# Tuning a minibinder against a Bdellovibrionales thioesterase

The target, a thioesterase from unclassified Bdellovibrionales (possibly one domain of it): MSKHQKHIWHFTVLEDHLDSFSHMNHATYLQLFEQARWELVTERGYGLKKILATQIGPTILEAHIHYNRELLLRENITIETECTEYRRKIGKIFQRMINSQGQEAATLEIKLGLFDLKTRKLIAPTNEWLHAIDAESL

The starting minibinder, 92 residues long: GPKATRELAGTTYTATLSLDKKGNLVVTLRDSDGKDHIATLENTNAKEWVEKLKSVDFKAFGNNVVITLEDKDGDTLRISVPAEWFGLDLSQ

Predicted complex (target, then binder):
Amino acid sequence: MSKHQKHIWHFTVLEDHLDSFSHMNHATYLQLFEQARWELVTERGYGLKKILATQIGPTILEAHIHYNRELLLRENITIETECTEYRRKIGKIFQRMINSQGQEAATLEIKLGLFDLKTRKLIAPTNEWLHAIDAESL
Amino acid sequence: GPKATRELAGTTYTATLSLDKKGNLVVTLRDSDGKDHIATLENTNAKEWVEKLKSVDFKAFGNNVVITLEDKDGDTLRISVPAEWFGLDLSQ
């Protein structure tokens, strides 16, 4: 059984990711980090279809982002995603955006919880959710 | 070394892993005709993973190839790569 899990999402910076000054908009960094998280959980069975069927899905409680380096058009970059802690109702996910030279372009720390849409309350993580974010061994 | 054979969009591939001169992970998907589809993946800490590698697996998800590595310590690494980096189109 795995003890430590990390996910790497590769993508290429395209024109649609950059503004007219060839800079990635700060909101676009957040969107790409979010896409990496959705790709992970959807591939592991906790995407939109699952959320709609159960009415139980994640909600972001806190986000802390650092912007360290610009990204270039057509650069192949990576986003690393790792759940670093899950205590009671609150999980922490750490993400790094790494440029083609191995340098950290941005980091994001997320605090999130699992939300019951019917009761409108945070709940303890289900086994299905812990599996989806690779936190079963935490 | 470890390898896996799986079907992606109706075609069977065998995945093998190697390192390039810079230490990047080189993933080779060899199809049933013997043609190699190769992607070089940076920022994976590949040398450490290859040295301890117990198994590899892969599958299609959307228009990505998802590669899963397991090392001998029980740690895992999941890598999602656009299929186009292999020269593949998995979108149907």

The site is a β-strand edge and its flanks. Binder Arg78 and Ser80, on strand 7, pair backbone to backbone with target Lys6, Ile8 and His10. On one side, binder Lys59, Phe61 and Val66 meet a target helix around Glu43. On the other, binder Asn43 reaches from a loop to target Thr78 and Ile98.

All structures and outcomes here come from computational predictions assessed at the interface, and none is measured. Swaps always refer to the binder, and each round builds on the best design so far.

## Round 1: E42P/N43S

Per the model, E42P/N43S probably impairs recognition of the target. In the binder loop, Glu42 only grazes the target, while Asn43 hydrogen-bonds to target Thr78. Serine may fall short of that partner and proline may constrain the loop, but the variant has no reliable pose to check. We keep the starting design.

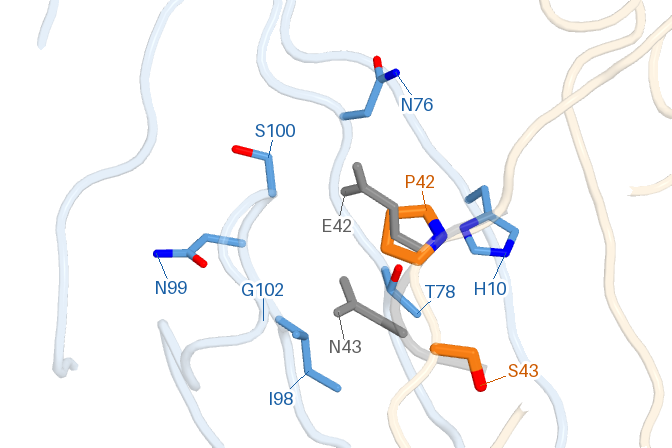
E42P and N43S near target His10, Asn76, Thr78 and Ile98, with old side chains gray, new ones orange and target residues blue. The close-ups each come from a single predicted structure, whose polar contacts are dashed; the description keeps to bonds found in a majority of the models.

## Round 2: N43H/K59Y/L77V

In this binder, N43H/K59Y/L77V is predicted to reduce binding sharply. Tyrosine cannot reproduce the salt bridge from binder Lys59 to target Glu43, and valine has less reach than binder Leu77 toward target Lys6 and Ile8. With the loop also altered and the docking uncertain, no single swap can be blamed.

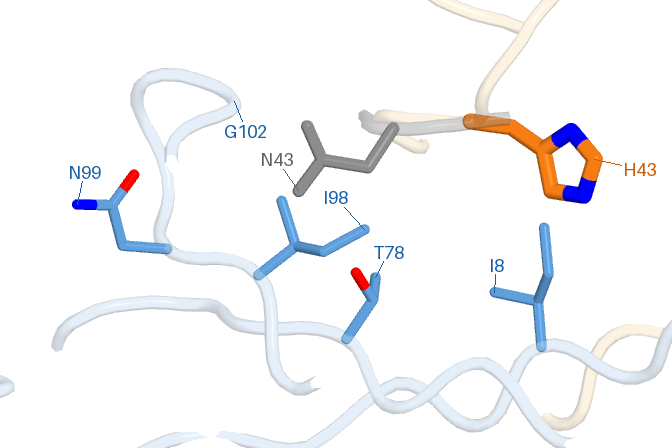
N43H overlaid on the earlier pose, near target Ile8, Thr78 and Ile98.

## Round 3: E42D/G74A/D75Q

The E42D/G74A/D75Q variant's predicted engagement with the target falls steeply, and its placement is unresolved. Binder Glu42 and Gly74 are peripheral, and binder Asp75 rests against target His4. Such modest contacts do not explain so large a loss.

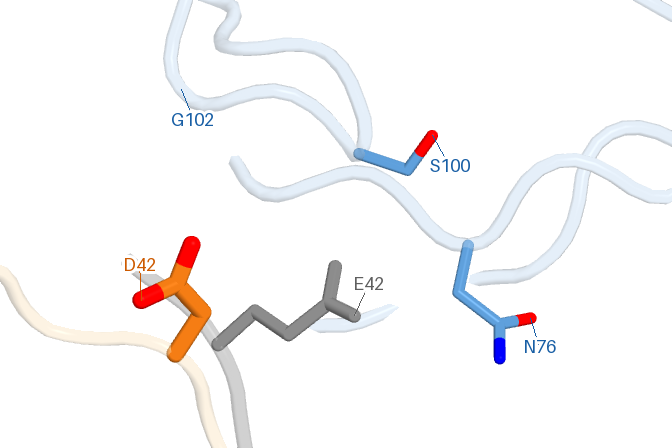
E42D overlaid on the earlier pose, beside target Asn76, Ser100 and Gly102.

## Round 4: L41F/E42P

With L41F/E42P, the binder is expected to bind far more weakly than the best design so far. Binder Leu41, on strand 4, lies against target His10, where a phenyl ring may be too bulky. No dependable complex emerges, and the proline could contribute too.

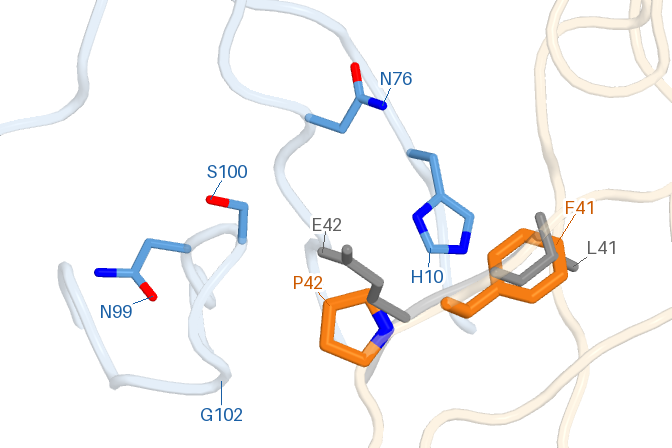
L41F and E42P near target His10, Asn76 and Ser100.

## Round 5: N43H/G74A

The model suggests that N43H/G74A severely impairs recognition, leaving no convincing pose. Histidine may fit poorly where binder Asn43 meets target Thr78, or the backbone at binder position 74 may need glycine's flexibility. Both swaps appear in earlier losses, but neither is isolated.

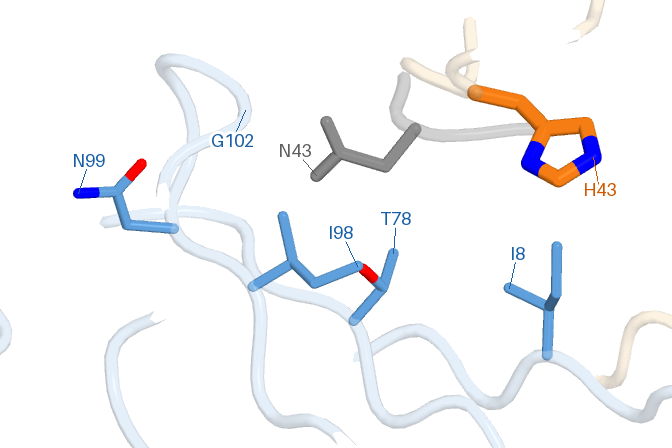
N43H superposed on the earlier pose, with target Ile8, Thr78 and Ile98.

## Round 6: E42K/N43S/W85K

In this binder, E42K/N43S/W85K greatly reduces computed binding. The binder's loop residue Trp85 covers target His10, Phe11 and Asn76 and hydrogen-bonds to target Thr12. Losing that broad ring while also changing the Asn43 loop may remove too much support, though the predicted complex is too uncertain to tell.

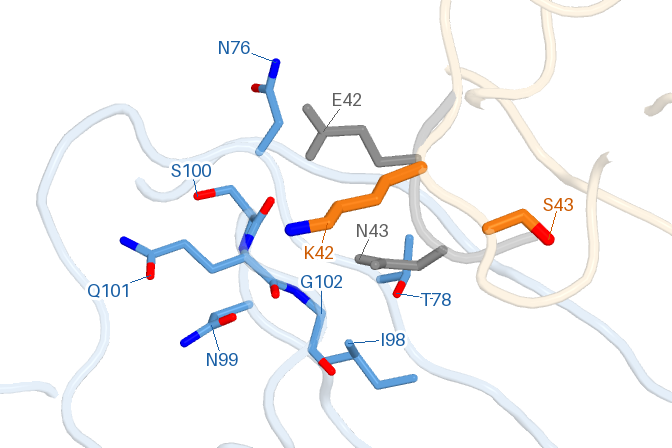
E42K and N43S overlaid on the earlier pose, near target Asn76, Thr78 and Ile98.

## Round 7: F61M/P82I

The F61M/P82I variant's modelled engagement fades drastically, with no settled binding mode. Binder Phe61 leans on target Thr42 and Glu43, and binder Pro82 on target His10. Trading rigid rings for more mobile side chains could loosen both patches.

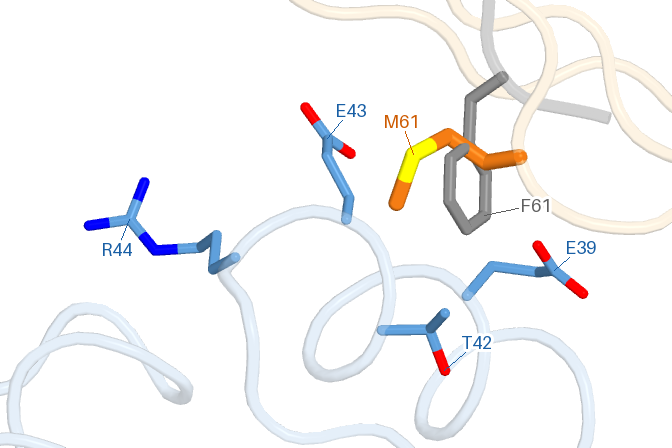
F61M beside target Glu39, Thr42, Glu43 and Arg44.

## Round 8: N43T/V66K/G74N

N43T/V66K/G74N gives a binder predicted to bind much more weakly than the best design so far. Binder Val66, on strand 6, touches target Glu43. Lysine could in principle pair with that acid, but binder Lys59 already does, so it may only crowd the spot. The other swaps and an unreliable pose leave the cause open.

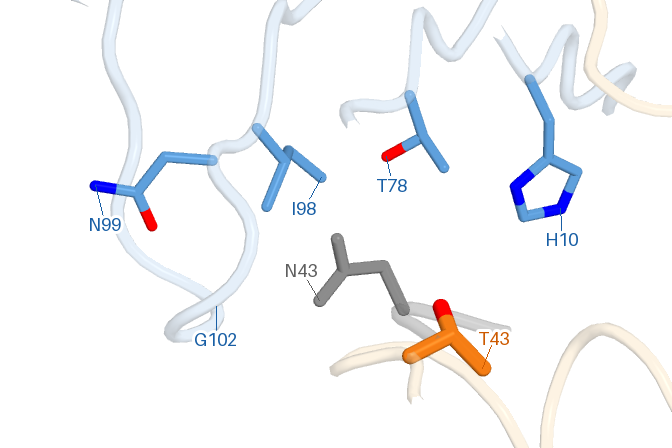
N43T overlaid on the earlier pose, near target His10, Thr78 and Ile98.

## Round 9: N43D/F61N/D75A

Per the model, N43D/F61N/D75A probably impairs recognition badly, and the binder cannot be placed with confidence. The swaps put a charge beside target Thr78 and Ile98, take an aromatic ring off the target helix, and trim the side chain against target His4. Any could matter. The starting design still stands.

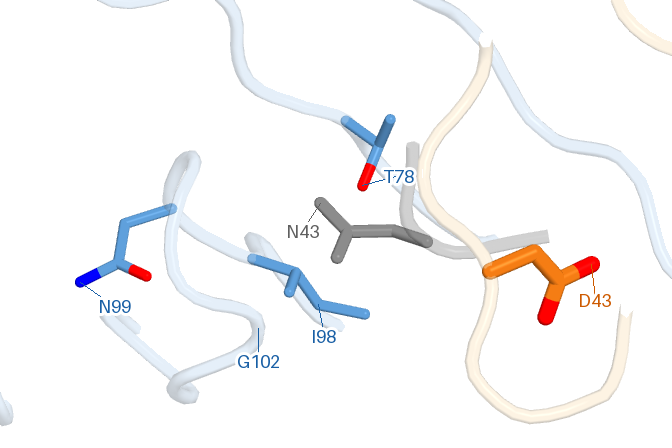
N43D superposed on the earlier pose, beside target Thr78, Ile98 and Asn99.

## Round 10: A46Y

In this binder, A46Y boosts predicted binding greatly. Ala46, on binder helix 1, has no consistent contact with the target. Tyrosine reaches across to lie against target Ile8 and His10, and it hydrogen-bonds to the histidine. Those side chains project from the same face of the target strand, and an aromatic ring with a polar tip plausibly suits their mix of hydrocarbon and imidazole.

The neighbours adjust: binder Thr44 and Ile79 leave target Ile8, binder Asn43 moves onto it, and binder Asn43 and Asn45 gain hydrogen bonds to target Glu80. As a lone swap, A46Y gets the credit, and we carry it forward.

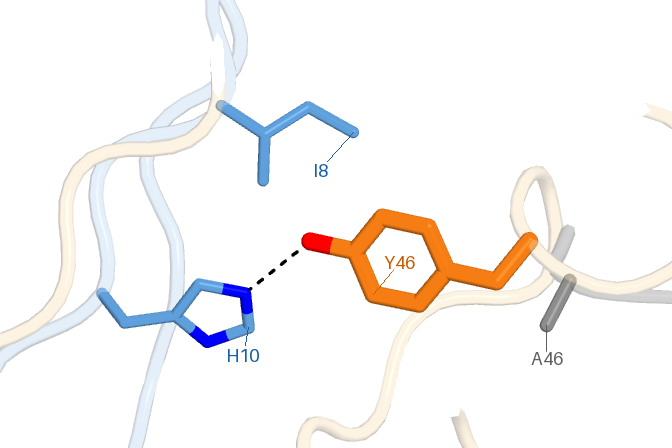
A46Y with target Ile8 and His10.

## Round 11: N64R/W85R

The N64R/W85R variant's engagement with the target likely intensifies, according to the prediction. Binder Asn64, on strand 6, hydrogen-bonds to target Glu39. Arginine turns this into a salt bridge, lies along target Trp9 and hydrogen-bonds to the backbone of target His10. Meanwhile, binder Arg85 gives up the tryptophan's contacts and only brushes target His10 and Asn76.

The contacts point to Arg64, whose length and charge suit an acid beside an aromatic ring, but the swaps are not tested separately. Both are carried forward.

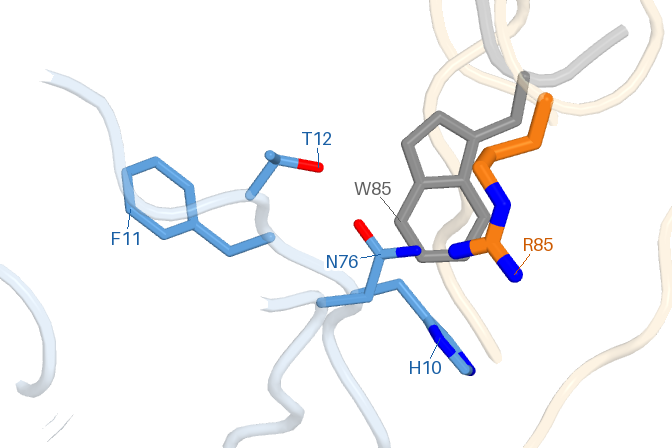
W85R near target His10, Phe11, Thr12 and Asn76.

## Round 12: L77A/R78M/R85K

With L77A/R78M/R85K, computed binding is weaker than in the best design so far. Binder Met78 preserves the strand pairing and removes a like-charge approach to target Arg44, but forfeits the salt bridge to target Asp134. Binder Ala77 loses target Ile8 and scarcely reaches target Lys6. These losses apparently outweigh gains that include a hydrogen bond from binder Lys85 to target Asn76.

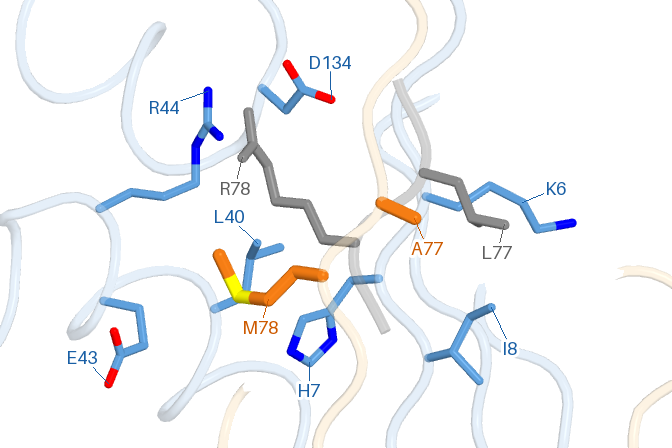
L77A and R78M with target Lys6, His7, Ile8, Arg44 and Asp134.

## Round 13: F61Y/V66L

The model indicates that F61Y/V66L probably impairs recognition. The ring at binder position 61 keeps target Thr42 but trades target Glu43 for Glu39, while binder Leu66 touches target Glu43 as valine does. Farther off, binder Asp75 and Ile79 lose their packing against target His4 and Ile8, respectively. Extra bulk against the helix may shift how strand 7 sits.

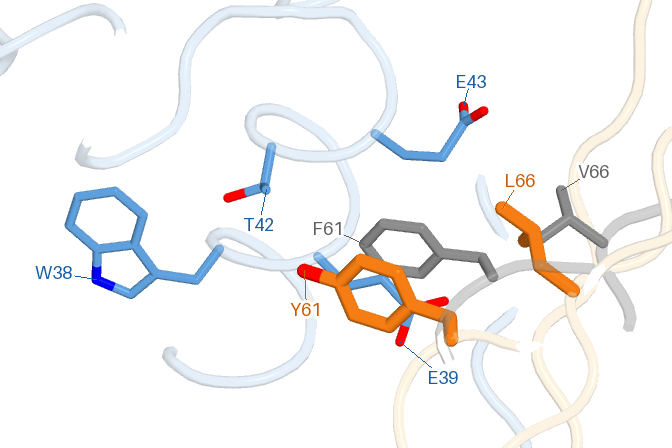
F61Y and V66L near target Trp38, Glu39, Thr42 and Glu43.

## Round 14: L41K/N43L

In this binder, L41K/N43L is expected to reduce binding severely, and no trustworthy pose results. By now binder Asn43 hydrogen-bonds to the target backbone at Asn76, Ile98 and Asn99, which a leucine side chain cannot do. Binder Lys41 also brings charge to a nonpolar contact with target His10. Either polarity change could be costly.

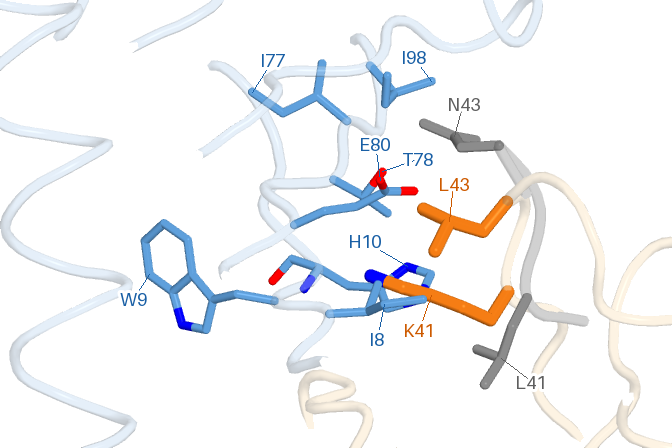
L41K and N43L overlaid on the earlier pose, near target Ile8, His10, Thr78 and Ile98.

## Round 15: T44E

The T44E variant's predicted engagement remains about steady. In the best design so far, the binder's loop residue Thr44 touches target Ile8 and hydrogen-bonds to target Glu80. Glutamate instead forms a salt bridge with target Arg96 but sits near the negative charge of target Glu80. Gain and cost seem to cancel, and threonine stays.

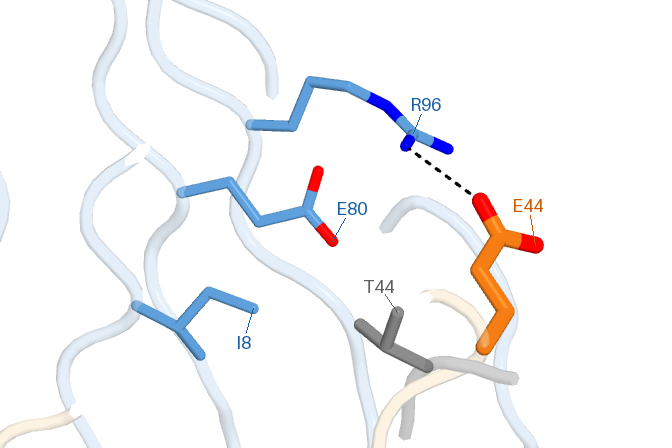
T44E with target Ile8, Glu80 and Arg96.

## Round 16: P82H

The P82H binder is modelled as binding more weakly than the best design so far. Binder Pro82 sits against target His10, whereas histidine finds no lasting contact. Binder Tyr46 regains its hydrogen bond to target His10, apparently without making up the difference. The compact proline ring seems the better fit, and it stays.

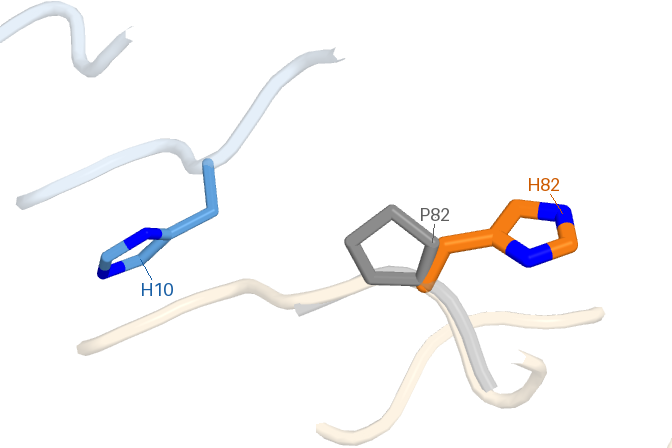
P82H beside target His10.

## Round 17: N45S/D75T/V81A

Per the model, N45S/D75T/V81A probably enhances recognition of the target. Binder Asn45 has no stable contact at this stage, while serine hydrogen-bonds to target Lys6. Binder Thr75 exchanges the aspartate's contacts with target His4 for packing against target Lys3 and Gln5. Binder Ala81 settles against target His10, which valine only skims.

Smaller side chains may allow a closer approach, and threonine generally suits a strand, but the contributions cannot be separated. All three swaps are carried forward.

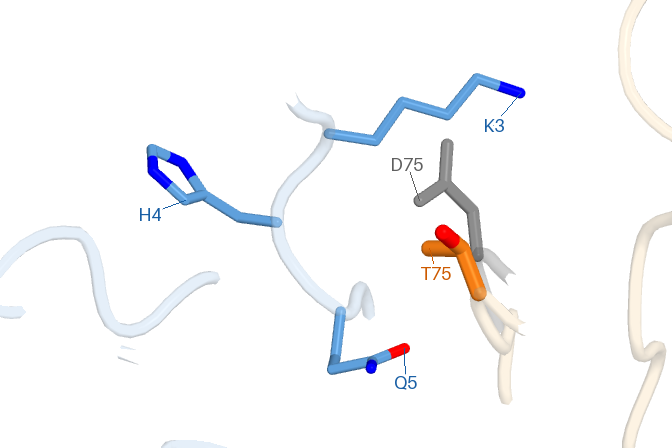
D75T with target Lys3, His4 and Gln5.

## Round 18: E48L/D71I/R85E

In this binder, E48L/D71I/R85E sharply reduces predicted binding. Binder Glu48, on helix 1, and Asp71, on strand 6, form salt bridges with target Lys3 that hydrophobic replacements cannot make. That is a plausible cause, but the docking is unresolved and the charge reversal at binder position 85 may contribute. None of these swaps is kept.

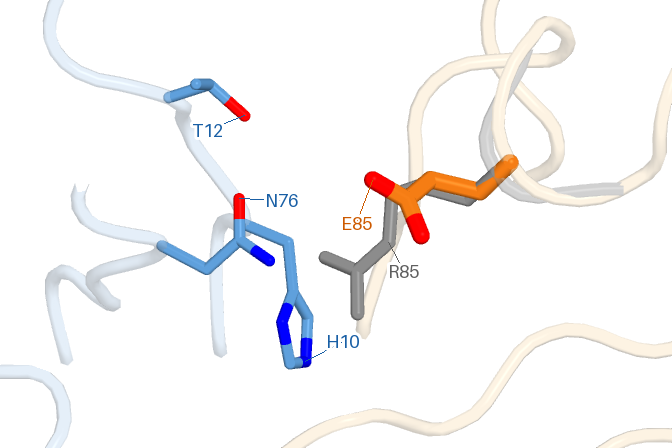
R85E overlaid on the earlier pose, near target His10, Thr12 and Asn76.

## The final design

The best design overall comes from round 17. It carries N45S/A46Y/N64R/D75T/V81A/W85R, has a confidently modelled interface and is predicted to bind far better than the start.

Its sequence: GPKATRELAGTTYTATLSLDKKGNLVVTLRDSDGKDHIATLENTSYKEWVEKLKSVDFKAFGNRVVITLEDKDGTTLRISAPAERFGLDLSQ

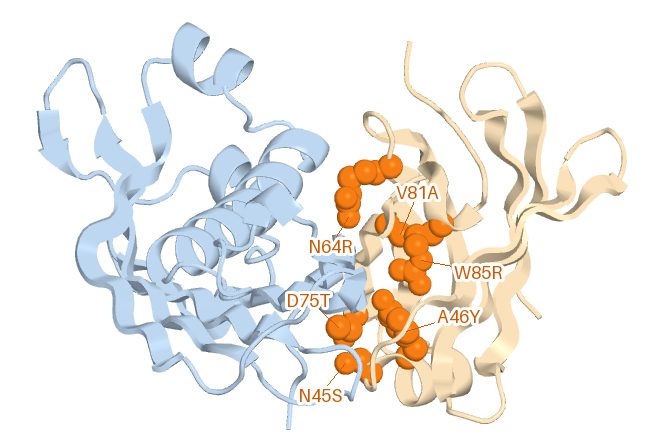
The whole final complex, with the target pale blue, the binder pale orange and side chains that differ from the start as orange spheres.

## What this target wants from a binder

The predictions favor a binder strand paired with target Lys6, Ile8 and His10 and supported by side chains on both faces. The clearest evidence is for tyrosine at binder position 46, over target Ile8 and His10, and for proline over histidine at binder position 82.

The remaining preferences come from combined swaps and are less certain. Along the target strand, the predictions favor nonpolar binder residues Leu41, Leu77 and Ala81, with small polar ones at Asn43, Ser45 and Thr75. Against the target helix, they favor binder Phe61 and Val66 over larger replacements. They also favor complementary charges: binder Arg64 for target Glu39, binder Lys59 for target Glu43, binder Arg78 for target Asp134, and binder Glu48 and Asp71 for target Lys3.

On this evidence, avoid stripping those charges, trimming binder Leu77 or adding bulk against the helix. Treat binder Asn43 with particular care: every variant replacing it is predicted to bind worse, although none changes it alone.